Side-chain substitutions in a nanobody designed against ArdB

The target is the bacterial protein ArdB: MANIVTAKIYGPAQKMRFLPYAFAEFYLQAENYVCSFMKKYAVGYDGGCWEYITYENGACAFIAPDGYQLTLPNYFDEPVSAKEAGIIVALYAYSHFCYVAFERGWQRVNETMAERYHTLRDFTETLPPESQSRIFRAID

The starting binder is a nanobody (VHH) of 116 residues: QLQLVESGGGLVQAGGSLRLSCTASGSIDIMGWFRQGPGKEREFVAYIHWIFGFTYYADSVKGRFTISRDNAKNTLYLQMNSLKSEDTAVYYCLAMPKDRVGDLVWGKGTRVTVSS

Backbone model:
């Protein structure tokens, strides 16, 4: 059993506190990124109630409205849980904004995005083997 | 450690074309090209997201340069058409490794000279 039960979940009312904390100056773009990602790759996605989560090690991610079949260009094509979907999209978003911050010369934001990515990747390594495998294959 | 091997630079007349290549030795999240002209700072040219294939270009090269990749060969390409003298630079391949987000790896560079 993983020792991550002290995770803290935030509802939609806390979005404007959570997103700037997690994504710094990219907080509006992060919301757009998540929406676009899910519309394109989550089969049947039609919006819904998102939640936000800080895991025990400080990792910041999302909880999607539901589980979904994710069909990604790297040939990943499997059902994932709401929490797994949220972790996958967050990892892709942190990596993306890490590079965008680099391109813009925003060193502090670049470092924050890299830190967010690696903290969430570290958390993912504490998950049950099947969850860990699905997430790492999805981002491979 | 991730390594990058570039090729394809050379001398070309204005209006001509050239294709740069960069082969990576490991897993890639993002790859791209920067360039440094004489007496100038290194500037962004183009990048591609390895998995999704999304491409982005600097305004100065949009419509003339095309970035692409070959997943099987782990190789990045830059097709440069309608070359201008201001494209003269050392072109650097760069990559963000999948296992080290935030750690950029740079190639040694390949020189492109556009003569008029």

Numbering is sequential along each chain and does not follow an antibody scheme. The site on ArdB is mostly helical. It includes an aromatic-rich stretch from Y92 to E103, further helical residues such as F37, K40, Y41, A114, Y117, H118 and R121, and the loop residues P73, N74 and D140. All structures and changes in binding described here are computed, not measured. Each mutant is made from and compared with the best design so far, called the current lead.

1. F52Y adds a hydroxyl to an aromatic ring in the binder's CDR2. The starting design has no reliable placement on ArdB, so no contacts can be assigned to F52. What the substitution does is reduce predicted binding, and the starting design remains the current lead. The mutant cannot be placed reliably either, which leaves the loss without a structural explanation.

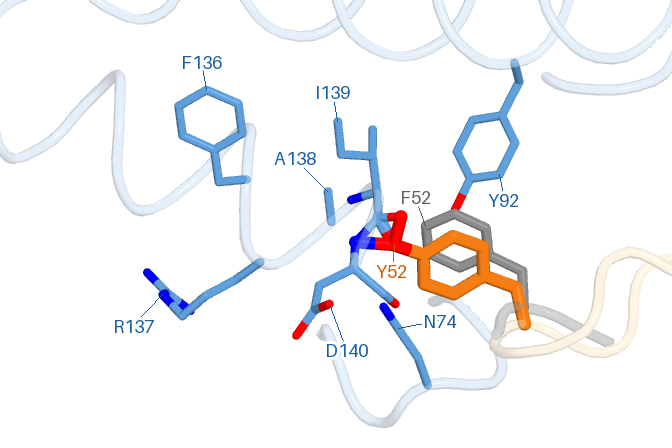
F52Y is shown with the old binder laid onto the new pose, the old side chain in gray, the new one in orange, and target residues including N74, Y92 and D140 in blue. These views use one predicted model apiece and draw its polar contacts as dashes; a bond that most other predictions lack is treated as absent in the text.

2. Y47R puts a long, positively charged side chain just ahead of CDR2, replacing a tyrosine whose contacts are likewise undefined. The predicted outcome is a large gain of affinity, and the mutant becomes the current lead. The binder now takes up a well-defined position, with R47 lying against target Y99 and E103 and forming a salt bridge to the latter. This charge pairing, which tyrosine cannot offer, probably helps to fix the binder's orientation.

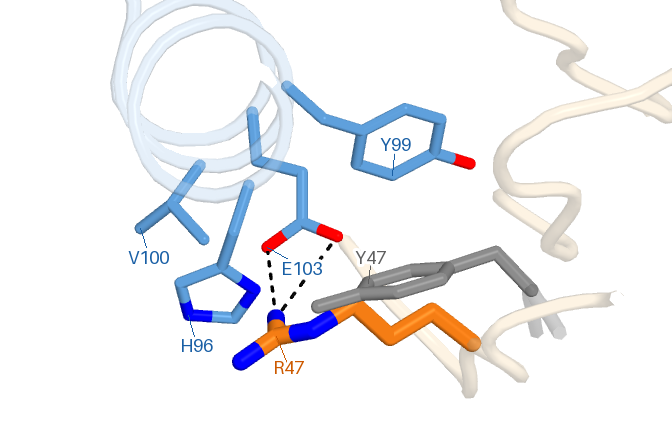
Y47R is shown with target H96, Y99, V100 and E103.

3. D99G removes an acidic side chain from CDR3, where binder D99 makes no consistent contact with ArdB. In this mutant, modelled recognition of the target is better, and the substitution is carried forward. G99 only grazes target Y117, H118 and R121, but binder V101 gains contact with target A114. Binder D29 and M96 lose their interactions with target S95, and binder K98 loses a hydrogen bond to the backbone of target D140. Glycine may let the loop settle in a way that outweighs these losses.

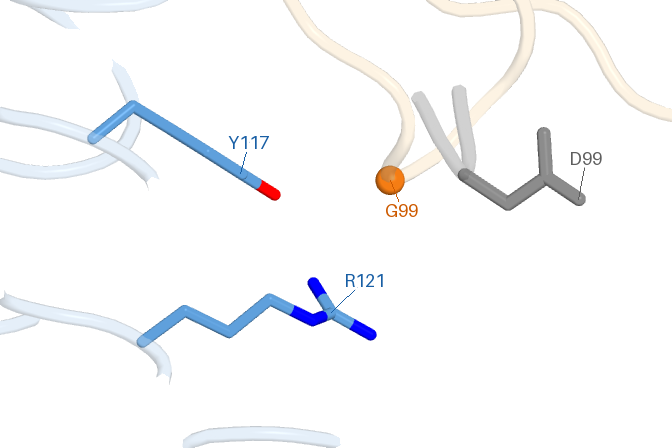
D99G is shown with target Y117 and R121.

4. G99M places a long, nonpolar side chain at the same position, where glycine lightly brushes target Y117, H118 and R121. The prediction is impaired binding, so glycine stays. M99 makes only marginal contact with target H118 and R121. Binder D29 and M96 regain their interactions with target S95, while binder V101 loses target A114. This partial reversal suggests that the advantage of glycine lies in its small size or backbone freedom, beyond the removal of a charge.

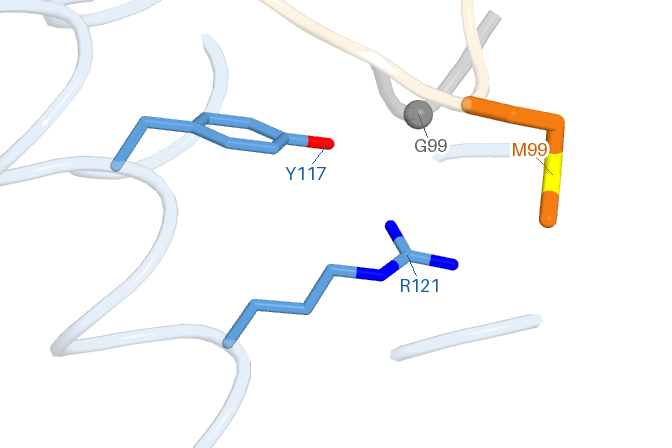
G99M is shown with target Y117 and R121.

5. L94R introduces a charge at the base of CDR3, where L94 rests against target Y99 and F102 and hydrogen-bonds to Y99 through its backbone. The computed association is far weaker than in the current lead, and the substitution is dropped. R94 still touches F102 but no longer engages Y99, and binder H49 loses contact with target Y92. A long, charged side chain seems poorly suited to this aromatic surface.

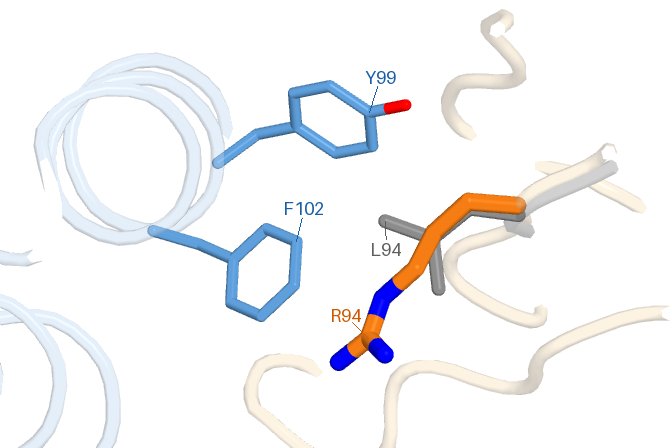
L94R is shown with target Y99 and F102.

6. F52P replaces the CDR2 phenylalanine, which in the current lead lies against target F37, Y41, P73 and Y92. Its effect is to reduce predicted binding sharply, and it is not kept. The mutant has no dependable position on the target. Proline offers less nonpolar surface and restricts the backbone, and either change could unseat the loop.

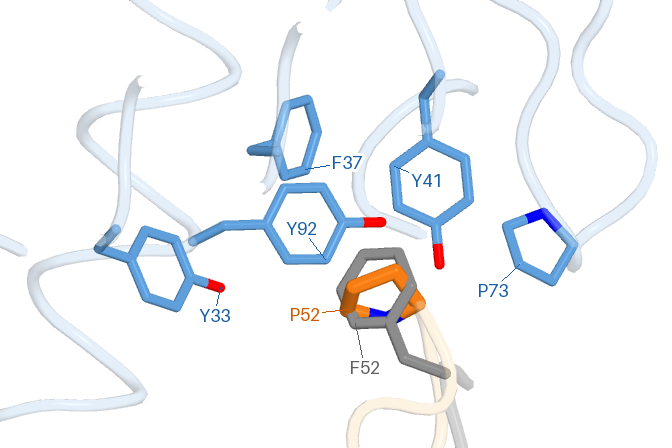
F52P is shown with target Y33, F37, Y41, P73 and Y92.

7. F52L exchanges the same ring, with its contacts to target F37, Y41, P73 and Y92, for a branched aliphatic side chain. The predicted outcome is a gain of affinity, making this mutant the current lead. L52 reaches the same target residues, while its binder neighbour I51 trades contact with target P73 for target D140. The patch apparently does not require an aromatic partner, and leucine may fit it more easily, although the contacts alone do not establish why.

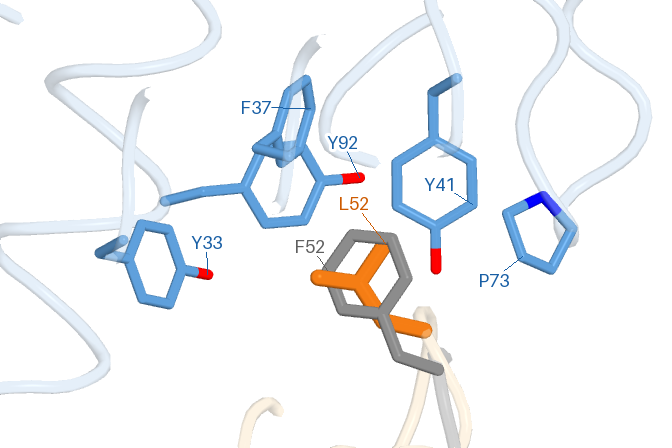
F52L is shown with target Y33, F37, Y41, P73 and Y92.

8. V101Y enlarges a CDR3 residue that sits among target S95, C98, A114 and Y117 and makes a backbone hydrogen bond to target H118. Modelled recognition is far poorer, and valine is retained. Y101 touches only S95 and Y117, and the hydrogen bond is gone. The ring is probably too large for the space that valine occupies and holds the loop away from the surface.

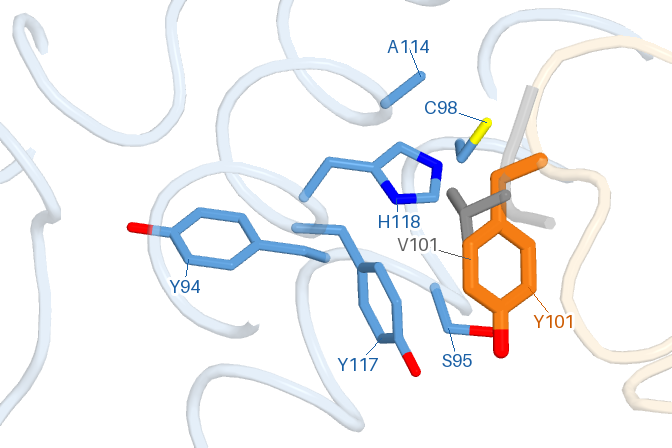
V101Y is shown with target Y94, S95, C98, A114, Y117 and H118.

9. M96Q puts a polar side chain of similar length in place of a CDR3 methionine that contacts target S95, C98 and Y99. The prediction is essentially unaltered binding, and the current lead stands. Q96 stays against Y99 and hydrogen-bonds to the side chain and backbone of S95. These bonds may roughly offset the lost nonpolar contact and the cost of taking an amide out of water.

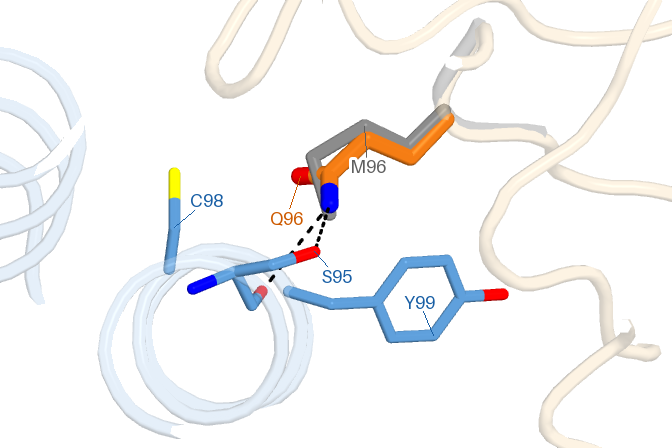
M96Q is shown with target S95, C98 and Y99.

10. L94Y sets a phenolic ring where leucine meets target Y99 and F102. The association is predicted to be much weaker than in the current lead, so leucine stays. The binder can no longer be placed with confidence, and no new contacts can be described. Crowding by the larger, more rigid side chain is a plausible cause.

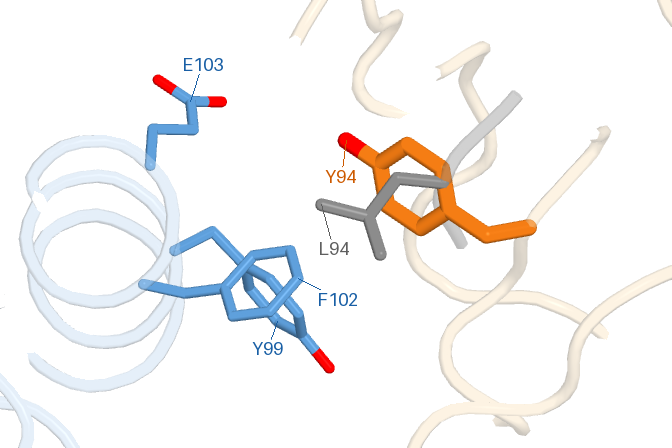
L94Y is shown with target Y99, F102 and E103.

11. R47Y restores the starting tyrosine in place of the arginine that lies against target Y99 and pairs with target E103. The reversion greatly reduces predicted binding and is discarded. Y47 still touches Y99 and gains a hydrogen bond to target H96, while binder F34 reaches target F102. However, the salt bridge disappears, as do the backbone hydrogen bonds from binder G32 and L94 to target Y99. Arginine therefore appears to support the alignment of the surrounding interface as well.

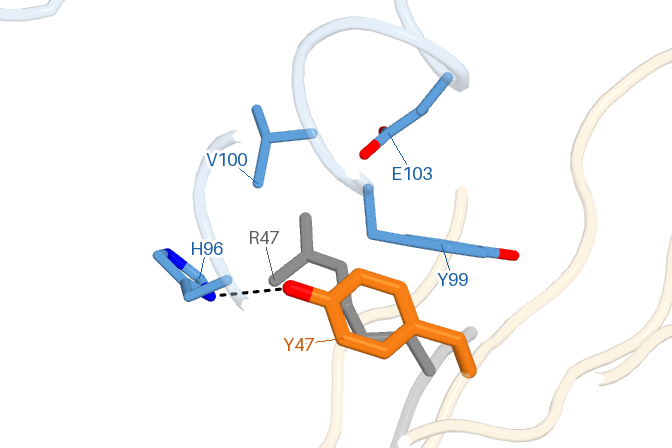
R47Y is shown with target H96, Y99, V100 and E103.

12. G102V adds a branched side chain to a CDR3 position that only skims target C98 and A114. The predicted outcome is no appreciable change in affinity, and glycine is kept. V102 makes slight contact with A114 alone. Elsewhere, binder L52 gains a backbone hydrogen bond to target Y41 but leaves target P73, and binder V101 loses its bond to target H118. The position seems peripheral enough to accept valine, with the small rearrangements roughly cancelling.

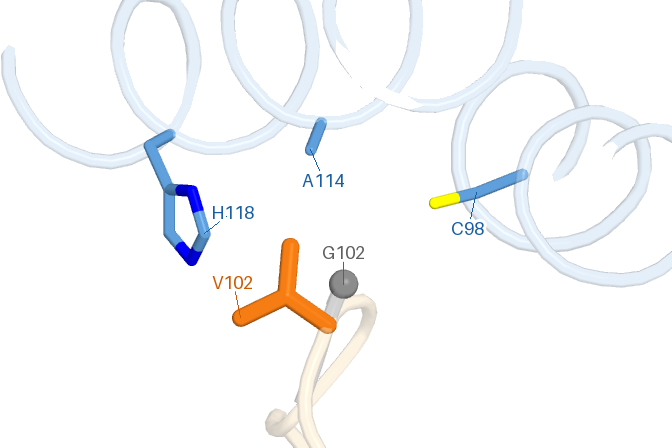
G102V is shown with target C98, A114 and H118.

13. L94F replaces the leucine against target Y99 and F102 with a wholly nonpolar ring. Modelled recognition is much poorer, and the current lead is unchanged. F94 touches Y99 but loses F102 and the backbone hydrogen bond. Binder G32 also loses its bond to target Y99, and binder F34 and R47 no longer nestle against target E103, although F34 gains target F102. Taken with the arginine and tyrosine mutants, this suggests that position 94 needs the size and shape of leucine, and that hydrophobicity alone is insufficient.

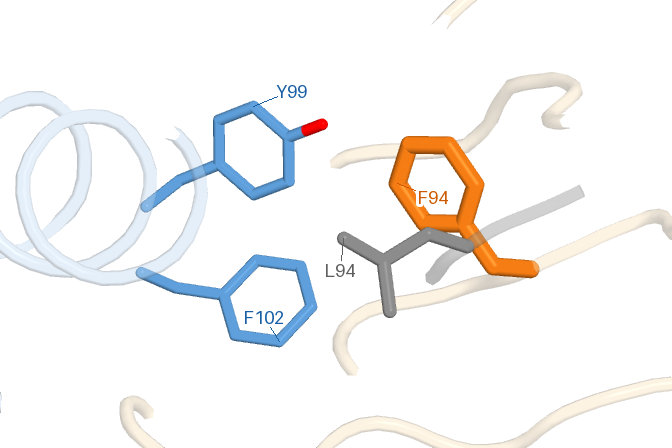
L94F is shown with target Y99 and F102.

14. I30G removes a CDR1 side chain that leans on target Y99. The prediction is impaired binding, and isoleucine is retained. G30 forms a backbone hydrogen bond to Y99, but those from binder G32 and L94 are lost. Binder F34 gains target F102, while binder L52 loses target F37. The isoleucine probably helps to hold the Y99 ring in place, a role that the new bond does not fill.

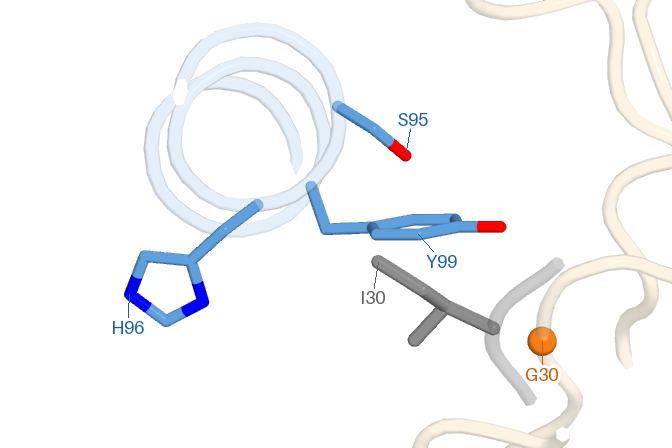
I30G is shown with target S95, H96 and Y99.

15. F54I puts a smaller, branched side chain in place of a CDR2 ring that rests on target K40 and Y41. The computed association is stronger than in the current lead, and the substitution is carried forward. I54 has only glancing contact with the same residues, so the contacts do not explain the gain. One possibility is that less bulk at this edge lets the rest of the loop sit more comfortably.

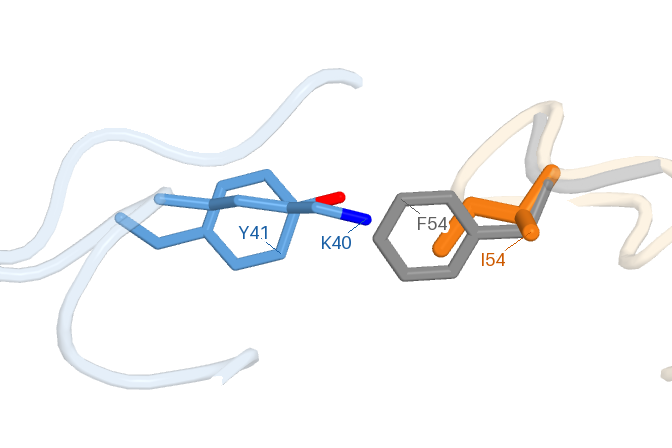
F54I is shown with target K40 and Y41.

16. R47Y is now made in the lead carrying I54, where arginine still contacts target Y99 and forms the salt bridge with target E103. It again lowers predicted binding steeply, and arginine stays. As before, Y47 touches Y99 and hydrogen-bonds to target H96, and binder F34 gains target F102, but the salt bridge and the backbone bonds from binder G32 and L94 to Y99 are lost. The preference for arginine thus seems to hold with either residue at position 54.

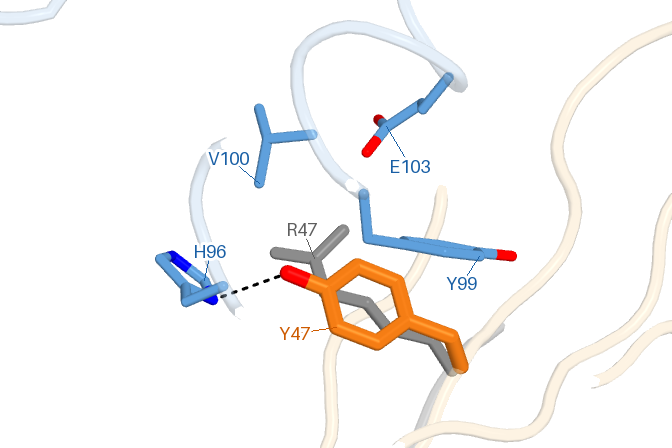
R47Y is shown in the I54 background with target H96, Y99, V100 and E103.

The best design overall is Y47R/F52L/F54I/D99G, which has a confidently modelled interface and is predicted to bind far better than the start. Its sequence is: QLQLVESGGGLVQAGGSLRLSCTASGSIDIMGWFRQGPGKEREFVARIHWILGITYYADSVKGRFTISRDNAKNTLYLQMNSLKSEDTAVYYCLAMPKGRVGDLVWGKGTRVTVSS

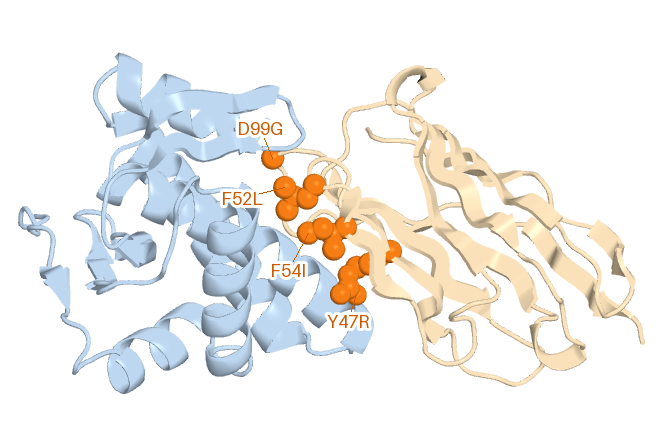
The whole final complex is shown with the target in pale blue, the binder in pale orange, and the side chains that differ from the start as orange spheres.

The predictions favor a binder that surrounds target Y99 and pairs a positive charge with target E103. Binder R47 does both, and tyrosine is a poor replacement for it. Binder I30, L94, M96 and L104 complete the nonpolar surroundings of Y99, while the backbones of binder G32 and L94 hydrogen-bond to it. Binder L94, L104 and W106 cover target F102. Among the residues tried, position 94 strongly prefers leucine and position 30 prefers isoleucine to glycine, whereas position 96 accepts methionine or glutamine.

Around this core, the predictions favor modestly sized binder side chains: leucine at 52 against target Y41, P73 and Y92, isoleucine at 54, and valine at 101 among target S95, C98, A114 and Y117. Glycine is preferred at binder position 99, and either glycine or valine serves at 102. Binder K98 forms a salt bridge with target D140, although no substitution tests its contribution. The changes to avoid are loss of arginine at 47, arginine or an aromatic ring at 94, tyrosine at 101 and proline at 52. Although the site is rich in aromatic residues, no substitution that introduces an aromatic side chain into the binder improves predicted binding.